The starting design is a 63-residue helical minibinder that rests its first and third helices against a GAF domain-containing protein from Ramlibacter.

Target sequence: MEYGVTSVGRTSTFRDVLVRDGLYAALGFLNNRVDFRFTGVYRFDGAILRNVCLFDREAPGESGGQDAPVSQTYCGITGSGGDVLNVENGQVDPRFPWMQGSAVIAYCGVPVFEPRGDVIGTVCHFDLRPCRIPKAELPTIRTAAGLVWTYCLAADATIC

Starting binder sequence: QSPLVDALELMYEILENKDPKKAKRLKKKFEKLIKEIREEIANGTLDYDKAKEKILKLRDEAN

The predicted pose of the binder on its target:
Amino acid sequence: MEYGVTSVGRTSTFRDVLVRDGLYAALGFLNNRVDFRFTGVYRFDGAILRNVCLFDREAPGESGGQDAPVSQTYCGITGSGGDVLNVENGQVDPRFPWMQGSAVIAYCGVPVFEPRGDVIGTVCHFDLRPCRIPKAELPTIRTAAGLVWTYCLAADATIC
Amino acid sequence: QSPLVDALELMYEILENKDPKKAKRLKKKFEKLIKEIREEIANGTLDYDKAKEKILKLRDEAN
Repeated sequence: MEYGVTSVGRTSTFRDVLVRDGLYAALGFLNNRVDFRFTGVYRFDGAILRNVCLFDREAPGESGGQDAPVSQTYCGITGSGGDVLNVENGQVDPRFPWMQGSAVIAYCGVPVFEPRGDVIGTVCHFDLRPCRIPKAELPTIRTAAGLVWTYCLAADATIC
Repeated sequence: QSPLVDALELMYEILENKDPKKAKRLKKKFEKLIKEIREEIANGTLDYDKAKEKILKLRDEAN
């Protein structure tokens, strides 16, 4: 069996970028693999969704995103559902009619679990226009979400 | 594998990348805590809050 150490020219993984360059760079890595404008990490703080980190491909290097009421977000739906949420066009999605006025039109997010099982946040791609995640990138964002709590404990106390 | 052990392994990798000499000095502390947590999981005695506290103290040493 070959592992990555023996492969010449192995590209970085999300974890490699996270260890080397931190969360913002790792979100940029995720974003570069999809067509969504934004990739972010959010945490639940009671009724408020807090931005932990945001990558915006149209404004790289700029400060993070904004907080929002959980009830007005797809992240809130992701947290309640406890599994991936994929919305290609929220203006026509019959599942969430109350979201049809949102500026966020496309969303693919996964819950971040703390070890005892509670959903404490999300990792997500989103856009202000319809957008579809490539099927191959669903495992990628799931893996990233699985590392967010461990990264917070290891290096960044703001989400823990 | 336990998310607590995953966090310690990630912490050590970040430290080794940033400050290899400090990583080497603290290596046995990391190994000891990982072993302790694995044993407590295996025998059903893990106290999550105490384990997390120990991890955070080691993070402070690594900074």

On binder helix 1, Pro3, Ala7, Leu10 and Ile14 cover a mostly nonpolar target surface that includes Val19, Trp149, Thr150, Tyr151 and Ala154. Helix 3 gathers around the target's Leu153. Salt bridges link binder Glu13 to target Arg15 and binder Asp49 to target Arg116.

All structures here, and all calls on whether a mutation helps, hurts or leaves binding alone, are computed rather than measured. Each design is made from the working design, meaning the best so far, and compared with it.

## Design 1: Glu9Asp/Leu10Phe

On helix 1, Glu9 only grazes target Arg15, while Leu10 sits against target Arg15, Thr150, Tyr151 and Ala154. So, the variant versus the working design: they are predicted to bind about the same, and neither mutation is kept. Asp9 makes no lasting contact. Phe10 trades target Ala154 for Leu18 and Val19, and binder Glu13 leaves Val19, so gains and losses may cancel.

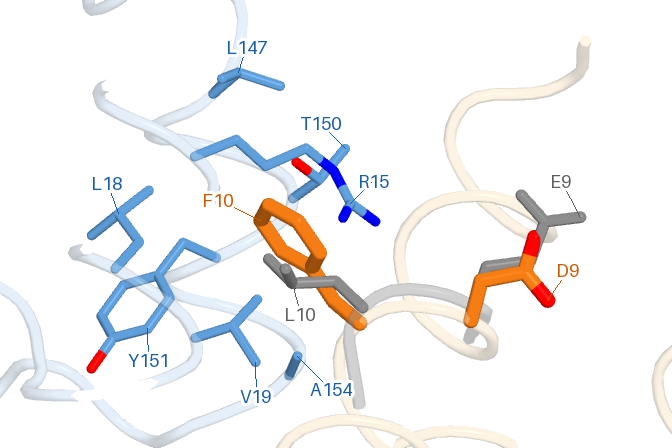
Glu9Asp/Leu10Phe, with old side chains gray, new ones orange and target residues, including Arg15, Leu18 and Val19, blue. Throughout, dashed lines are the polar contacts of just the one model drawn; the description keeps to bonds found in a majority of the models.

## Design 2: Leu10Tyr/Ile14Met

This pair changes Leu10 along with Ile14, which lies one turn on, against target Val19 and Tyr151. Against this target, the variant is predicted to be a far worse binder than the working design. It has no reliable pose to inspect. Burying tyrosine's hydroxyl could be costly, but either mutation may be responsible.

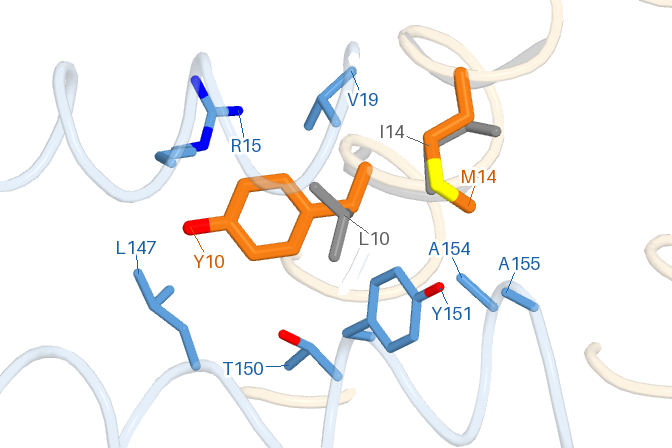
Leu10Tyr/Ile14Met near target Arg15, Val19 and Tyr151.

## Design 3: Leu10Lys

Leu10 alone changes here, putting a charged side chain where leucine meets target Arg15 and Tyr151. Following Leu10Lys, the binder is expected to bind much more weakly. It cannot be placed with confidence. Lysine probably suits neither the nonpolar surroundings nor the positive charge of Arg15.

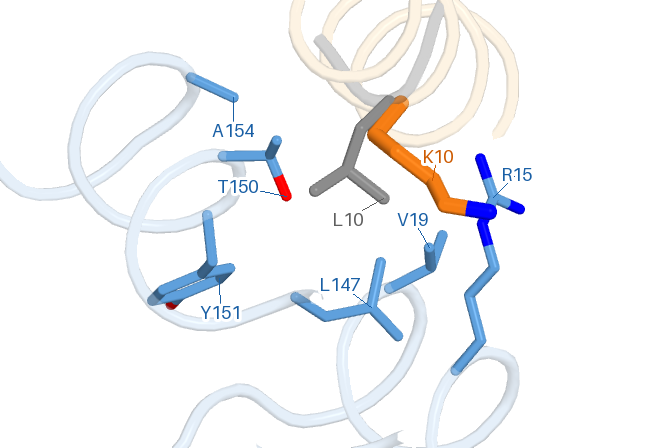
Leu10Lys laid onto the earlier pose, beside target Arg15, Thr150 and Tyr151.

## Design 4: Asn17Glu

Binder Asn17, late in helix 1, only brushes target Val19 and Arg20. The way I read the prediction, Asn17Glu is a large loss for binding. No dependable pose emerges, and the light original contacts don't explain such a drop.

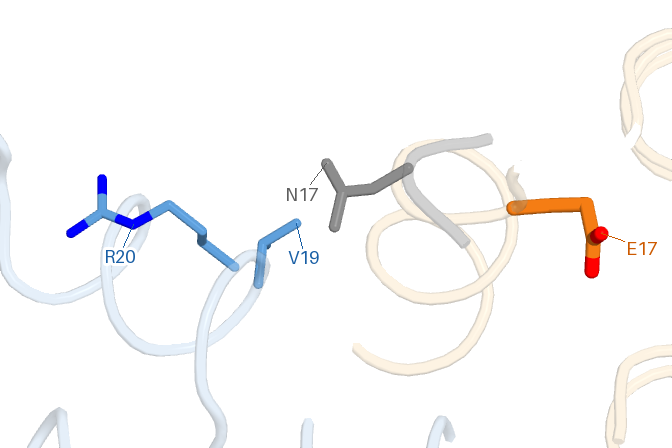
Asn17Glu overlaid on the earlier pose, with target Val19 and Arg20.

## Design 5: Pro3Tyr/Asp49Glu

Binder Pro3 rests on target Pro115 and Trp149, and Asp49 on helix 3 pairs with target Arg116. Set against the working design, this variant has weaker predicted binding. Tyr3 touches the same residues and Glu49 keeps the salt bridge, so the contacts reveal neither the cause nor which mutation carries it.

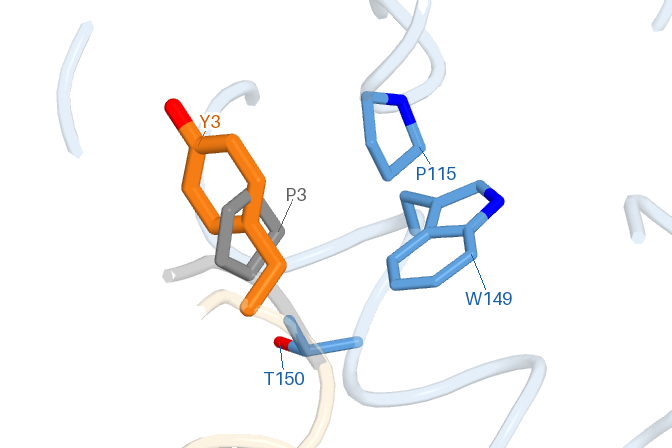
Pro3Tyr with target Pro115, Trp149 and Thr150.

## Design 6: Leu4Asn/Asp49Arg

Binder Leu4 skims target Trp149 and Leu153, while Asp49 supplies the negative charge opposite target Arg116. The variant is modelled as a far worse binder than the working design. Asn4 skims only Trp149, and Arg49 finds no steady partner. Binder Pro3 loses target Trp149, Ala7 loses target Thr150, and Tyr12 picks up target Met1. Replacing a salt bridge with like charges is a plausible cause, though Leu4Asn may contribute.

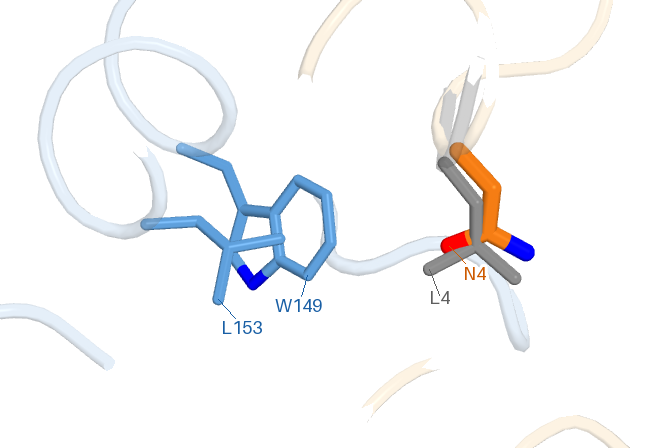
Leu4Asn beside target Trp149 and Leu153.

## Design 7: Asn17Asp

Asn17, at the rim by target Val19 and Arg20, becomes an acid of nearly the same shape. After Asn17Asp, the binder is predicted to bind about as strongly as before, and the working design stays. Asp17 keeps both faint contacts. Negative charge alone therefore seems not to explain the result with the longer glutamate.

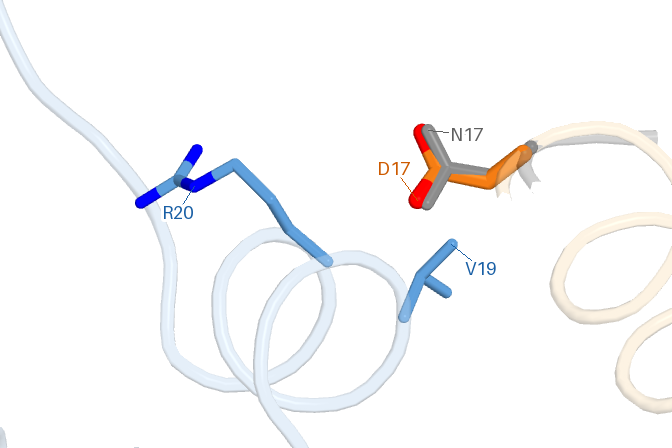
Asn17Asp next to target Val19 and Arg20.

## Design 8: Pro3Trp

The largest aromatic side chain replaces the compact proline lying on target Pro115 and Trp149. As I see it, Pro3Trp is a predicted loss for binding. Trp3 keeps both partners but adds none. Proline may fit this spot more closely, or its rigid ring may help organize the start of helix 1.

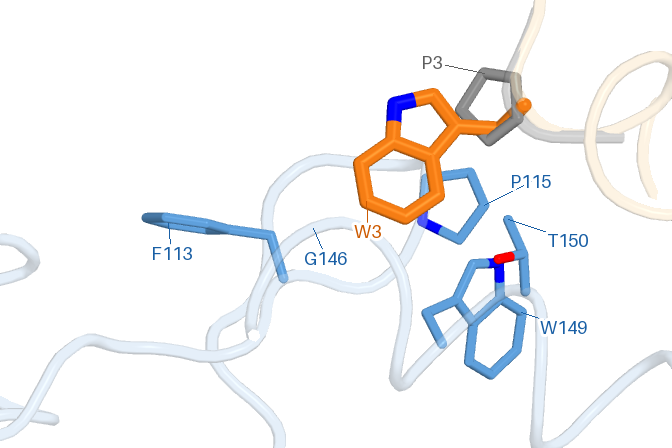
Pro3Trp among target Phe113, Pro115 and Trp149.

## Design 9: Ala7Ile/Glu13Ile

Binder Ala7 faces target Thr150 and Leu153, and Glu13 pairs with target Arg15 while touching Val19. So, this variant versus the working design: computed binding is far weaker. There is no trustworthy pose. Isoleucine cannot form the salt bridge, which may matter, but I can't separate that from the added bulk at position 7.

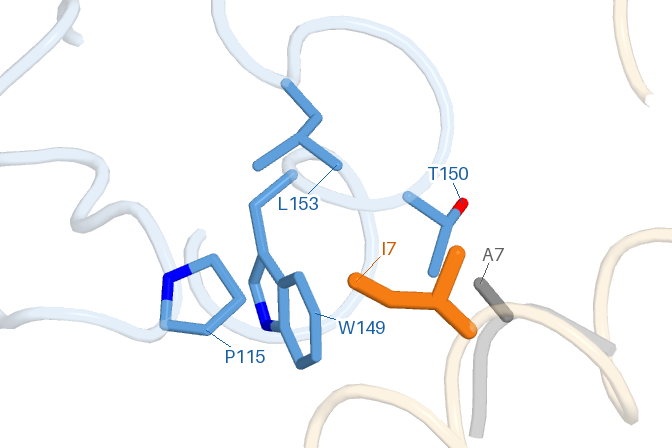
Ala7Ile with target Trp149, Thr150 and Leu153.

## Design 10: Ala7Val/Asn17Ile

Branched nonpolar residues replace both Ala7, against target Thr150 and Leu153, and Asn17, near target Val19 and Arg20. For this target, the variant is expected to be a much poorer binder than the working design. Its placement is uncertain, and this pair alone can't tell us which mutation is responsible.

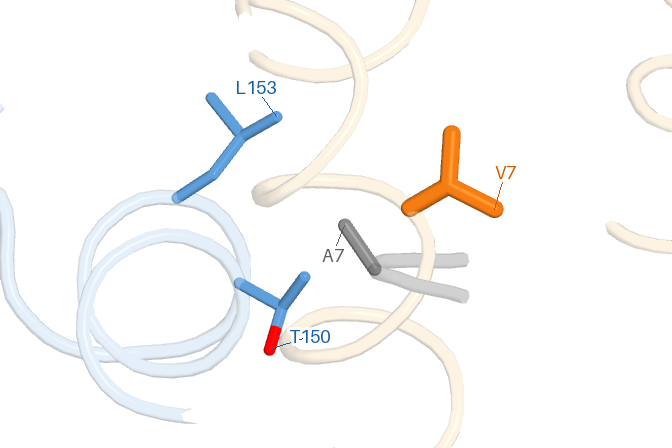
Ala7Val laid onto the earlier pose, with target Thr150 and Leu153.

## Design 11: Leu4Lys/Lys52Arg

Both binder residues border target Leu153, Leu4 lightly and Lys52 by packing against it from helix 3. With these mutations, the binder is predicted to hold the target far more weakly. Lys4 just reaches target Pro115, and Arg52 just reaches target Cys160. Neither touches Leu153, so reduced cover of that nonpolar side chain may be the cost.

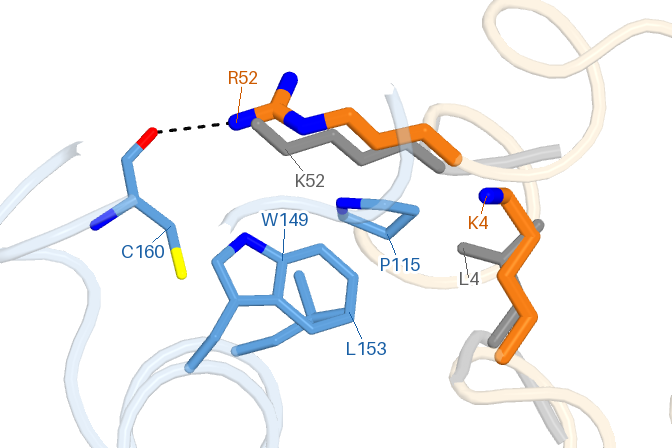
Leu4Lys/Lys52Arg with target Pro115, Trp149, Leu153 and Cys160.

## Design 12: Glu13Met/Tyr48Lys

Binder Glu13 holds the bridge to target Arg15, and Tyr48 on helix 3 lies against target Pro115 and Arg116. To my eye, the pair is a large loss for modelled binding. Met13 keeps target Val19 but not the bridge, and Lys48 only grazes Pro115. Binder Lys52 gains a salt bridge to target Glu114 but sits near the like-charged Arg116. Binder Pro3 loses both partners, and Leu10 loses target Tyr151. The cost probably reflects several of these changes.

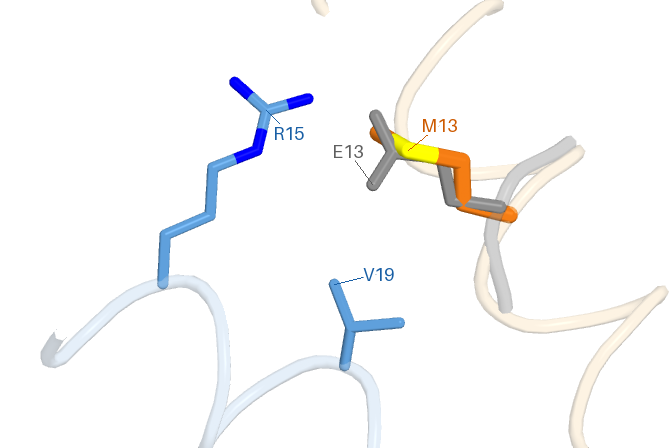
Glu13Met beside target Arg15 and Val19.

## Design 13: Ala7Leu/Glu9Gln

Ala7, on target Thr150 and Leu153, grows to leucine, while Glu9, at the fringe of target Arg15, loses its charge. Side by side, variant and working design are predicted to bind about equally, so nothing is carried forward. Leu7 swaps Leu153 for target Trp149, and Gln9 has no steady contact. Binder Tyr48 gains target Glu114, and Arg59 hydrogen-bonds to the target's Thr150 backbone. However, Pro3 loses target Trp149 and Leu10 loses target Tyr151 and Ala154, suggesting that leucine fits at its neighbours' expense.

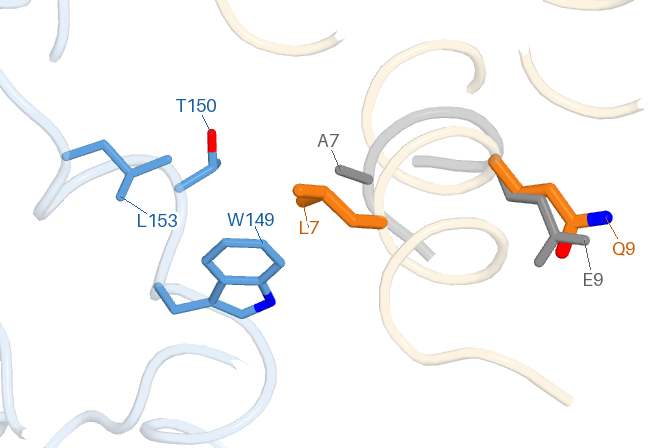
Ala7Leu/Glu9Gln with target Trp149, Thr150 and Leu153.

## Design 14: Ala7Val

This mutation adds two methyl groups to the alanine facing target Thr150 and Leu153. Regarding the target, the variant is predicted to be a far better binder, and it becomes the working design. Val7 keeps both partners and adds target Trp149 and Ala154, although binder Ile55 loses Leu153. Valine seems to fill space that alanine leaves open. This also points to Asn17Ile as the problem in design 10.

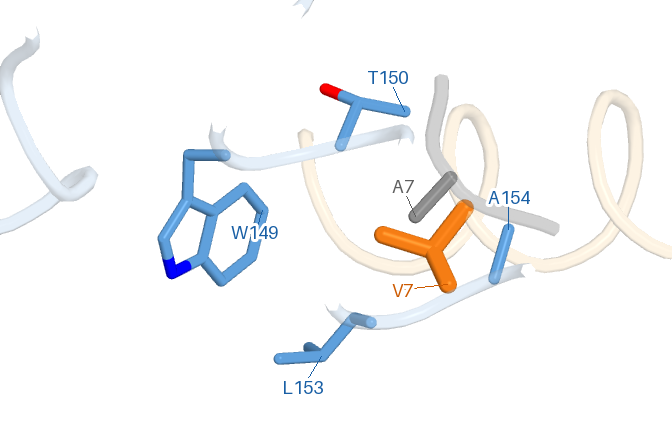
Ala7Val among target Trp149, Thr150, Leu153 and Ala154.

## Design 15: Leu10Asp

With Val7 in place, binder Leu10 contacts target Thr150, Tyr151 and Ala154. Following Leu10Asp, the binder is computed to bind much more weakly. Asp10 forms a salt bridge with target Arg15 but gives up all that packing, and binder Asn17 loses a hydrogen bond to the target's Arg20 backbone. An ion pair apparently cannot replace nonpolar contact here.

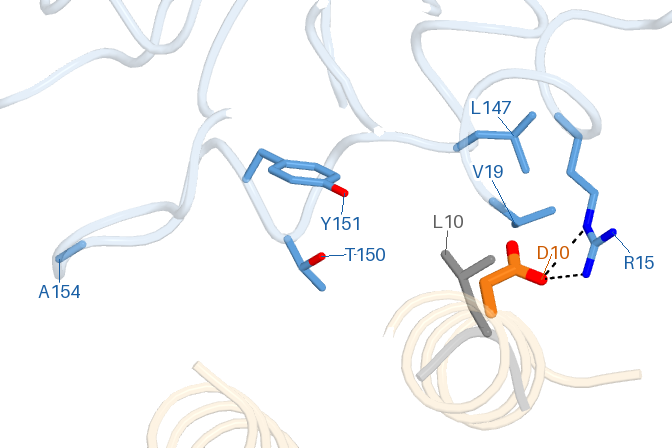
Leu10Asp near target Arg15, Thr150, Tyr151 and Ala154.

## Design 16: Pro3Tyr

Binder Pro3 still lies on target Pro115 and Trp149, and this time tyrosine comes in alone. The way I see it, Pro3Tyr is a large predicted loss for binding. Tyr3 retains only Pro115. Taken with the tryptophan result, this suggests that a big aromatic ring is a poor substitute for proline's compact shape.

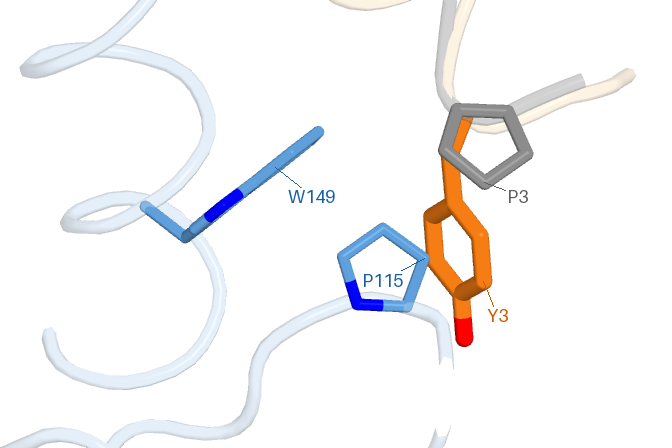
Pro3Tyr beside target Pro115 and Trp149.

## Design 17: Asn17Tyr

In the working design, Asn17 hydrogen-bonds to the backbone of target Arg20. So, Asn17Tyr versus the working design: expected binding is about the same, and asparagine stays. Tyr17 lies against Arg20 instead, and that packing may make up for the hydrogen bond.

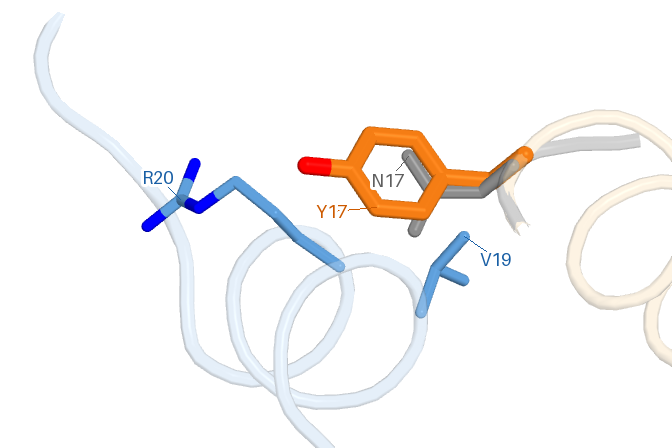
Asn17Tyr with target Val19 and Arg20.

## Design 18: Leu10Met/Ile41Glu

Binder Leu10 sits on target Thr150, Tyr151 and Ala154, whereas Ile41 on helix 2 has no steady target contact. The variant is predicted to be a better binder than the working design, and both mutations are kept. Met10 retains leucine's partners and adds target Arg15 and Val19, while binder Asn17 loses its bond to target Arg20. Glu41 stays off the interface. Methionine's flexible reach is a plausible explanation, but neither mutation is tested alone.

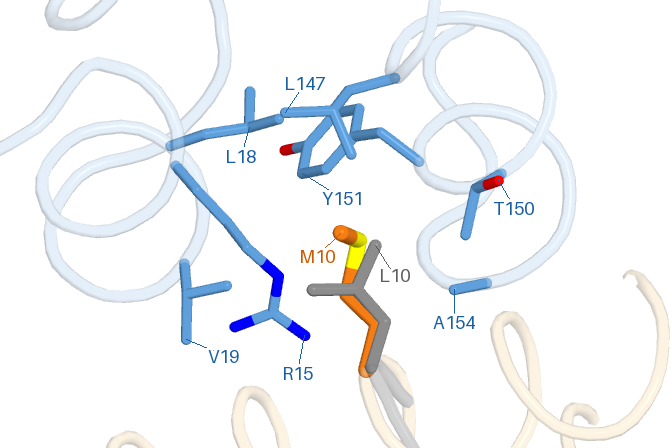
Leu10Met among target Arg15, Val19, Thr150, Tyr151 and Ala154.

## The overall best and what the target wants

The best design is Ala7Val/Leu10Met/Ile41Glu, predicted to bind far better than the start, with a confidently modelled interface.

Final binder sequence: QSPLVDVLEMMYEILENKDPKKAKRLKKKFEKLIKEIREEEANGTLDYDKAKEKILKLRDEAN

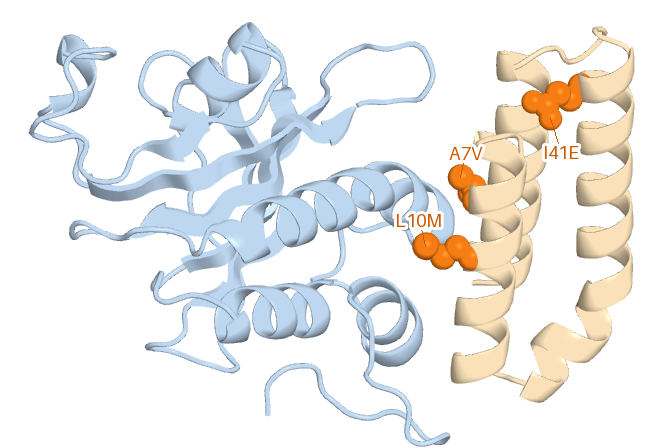
The whole final complex, with the target pale blue, the binder pale orange and the Ala7Val/Leu10Met/Ile41Glu side chains as orange spheres.

The predictions favor a closely fitted nonpolar face on binder helix 1. The clearest preference is valine at position 7, against target Trp149, Thr150, Leu153 and Ala154. Position 10 should be hydrophobic: methionine appears in the best design, leucine and phenylalanine are accommodated, and lysine and aspartate are strongly disfavored. Position 3 favors proline over large aromatics. Binder Met11 and Ile14 complete this face, though neither is tested alone.

On helix 3, the favored design keeps Tyr48 against target Pro115 and Arg116, Lys52 and Leu56 on target Leu153, and Arg59 hydrogen-bonded to the backbone of target Cys152 and Leu153. I would also keep binder Glu13 and Asp49 opposite target Arg15 and Arg116. Every design that removes either charge has far weaker predicted binding, although each carries a second mutation.

At the rim, binder position 17 needs care despite its light contacts. Asparagine, which ends up hydrogen-bonded to the target's Val19 backbone, is matched by aspartate and tyrosine where they are tried, but the predictions argue against glutamate and, alongside Val7, isoleucine.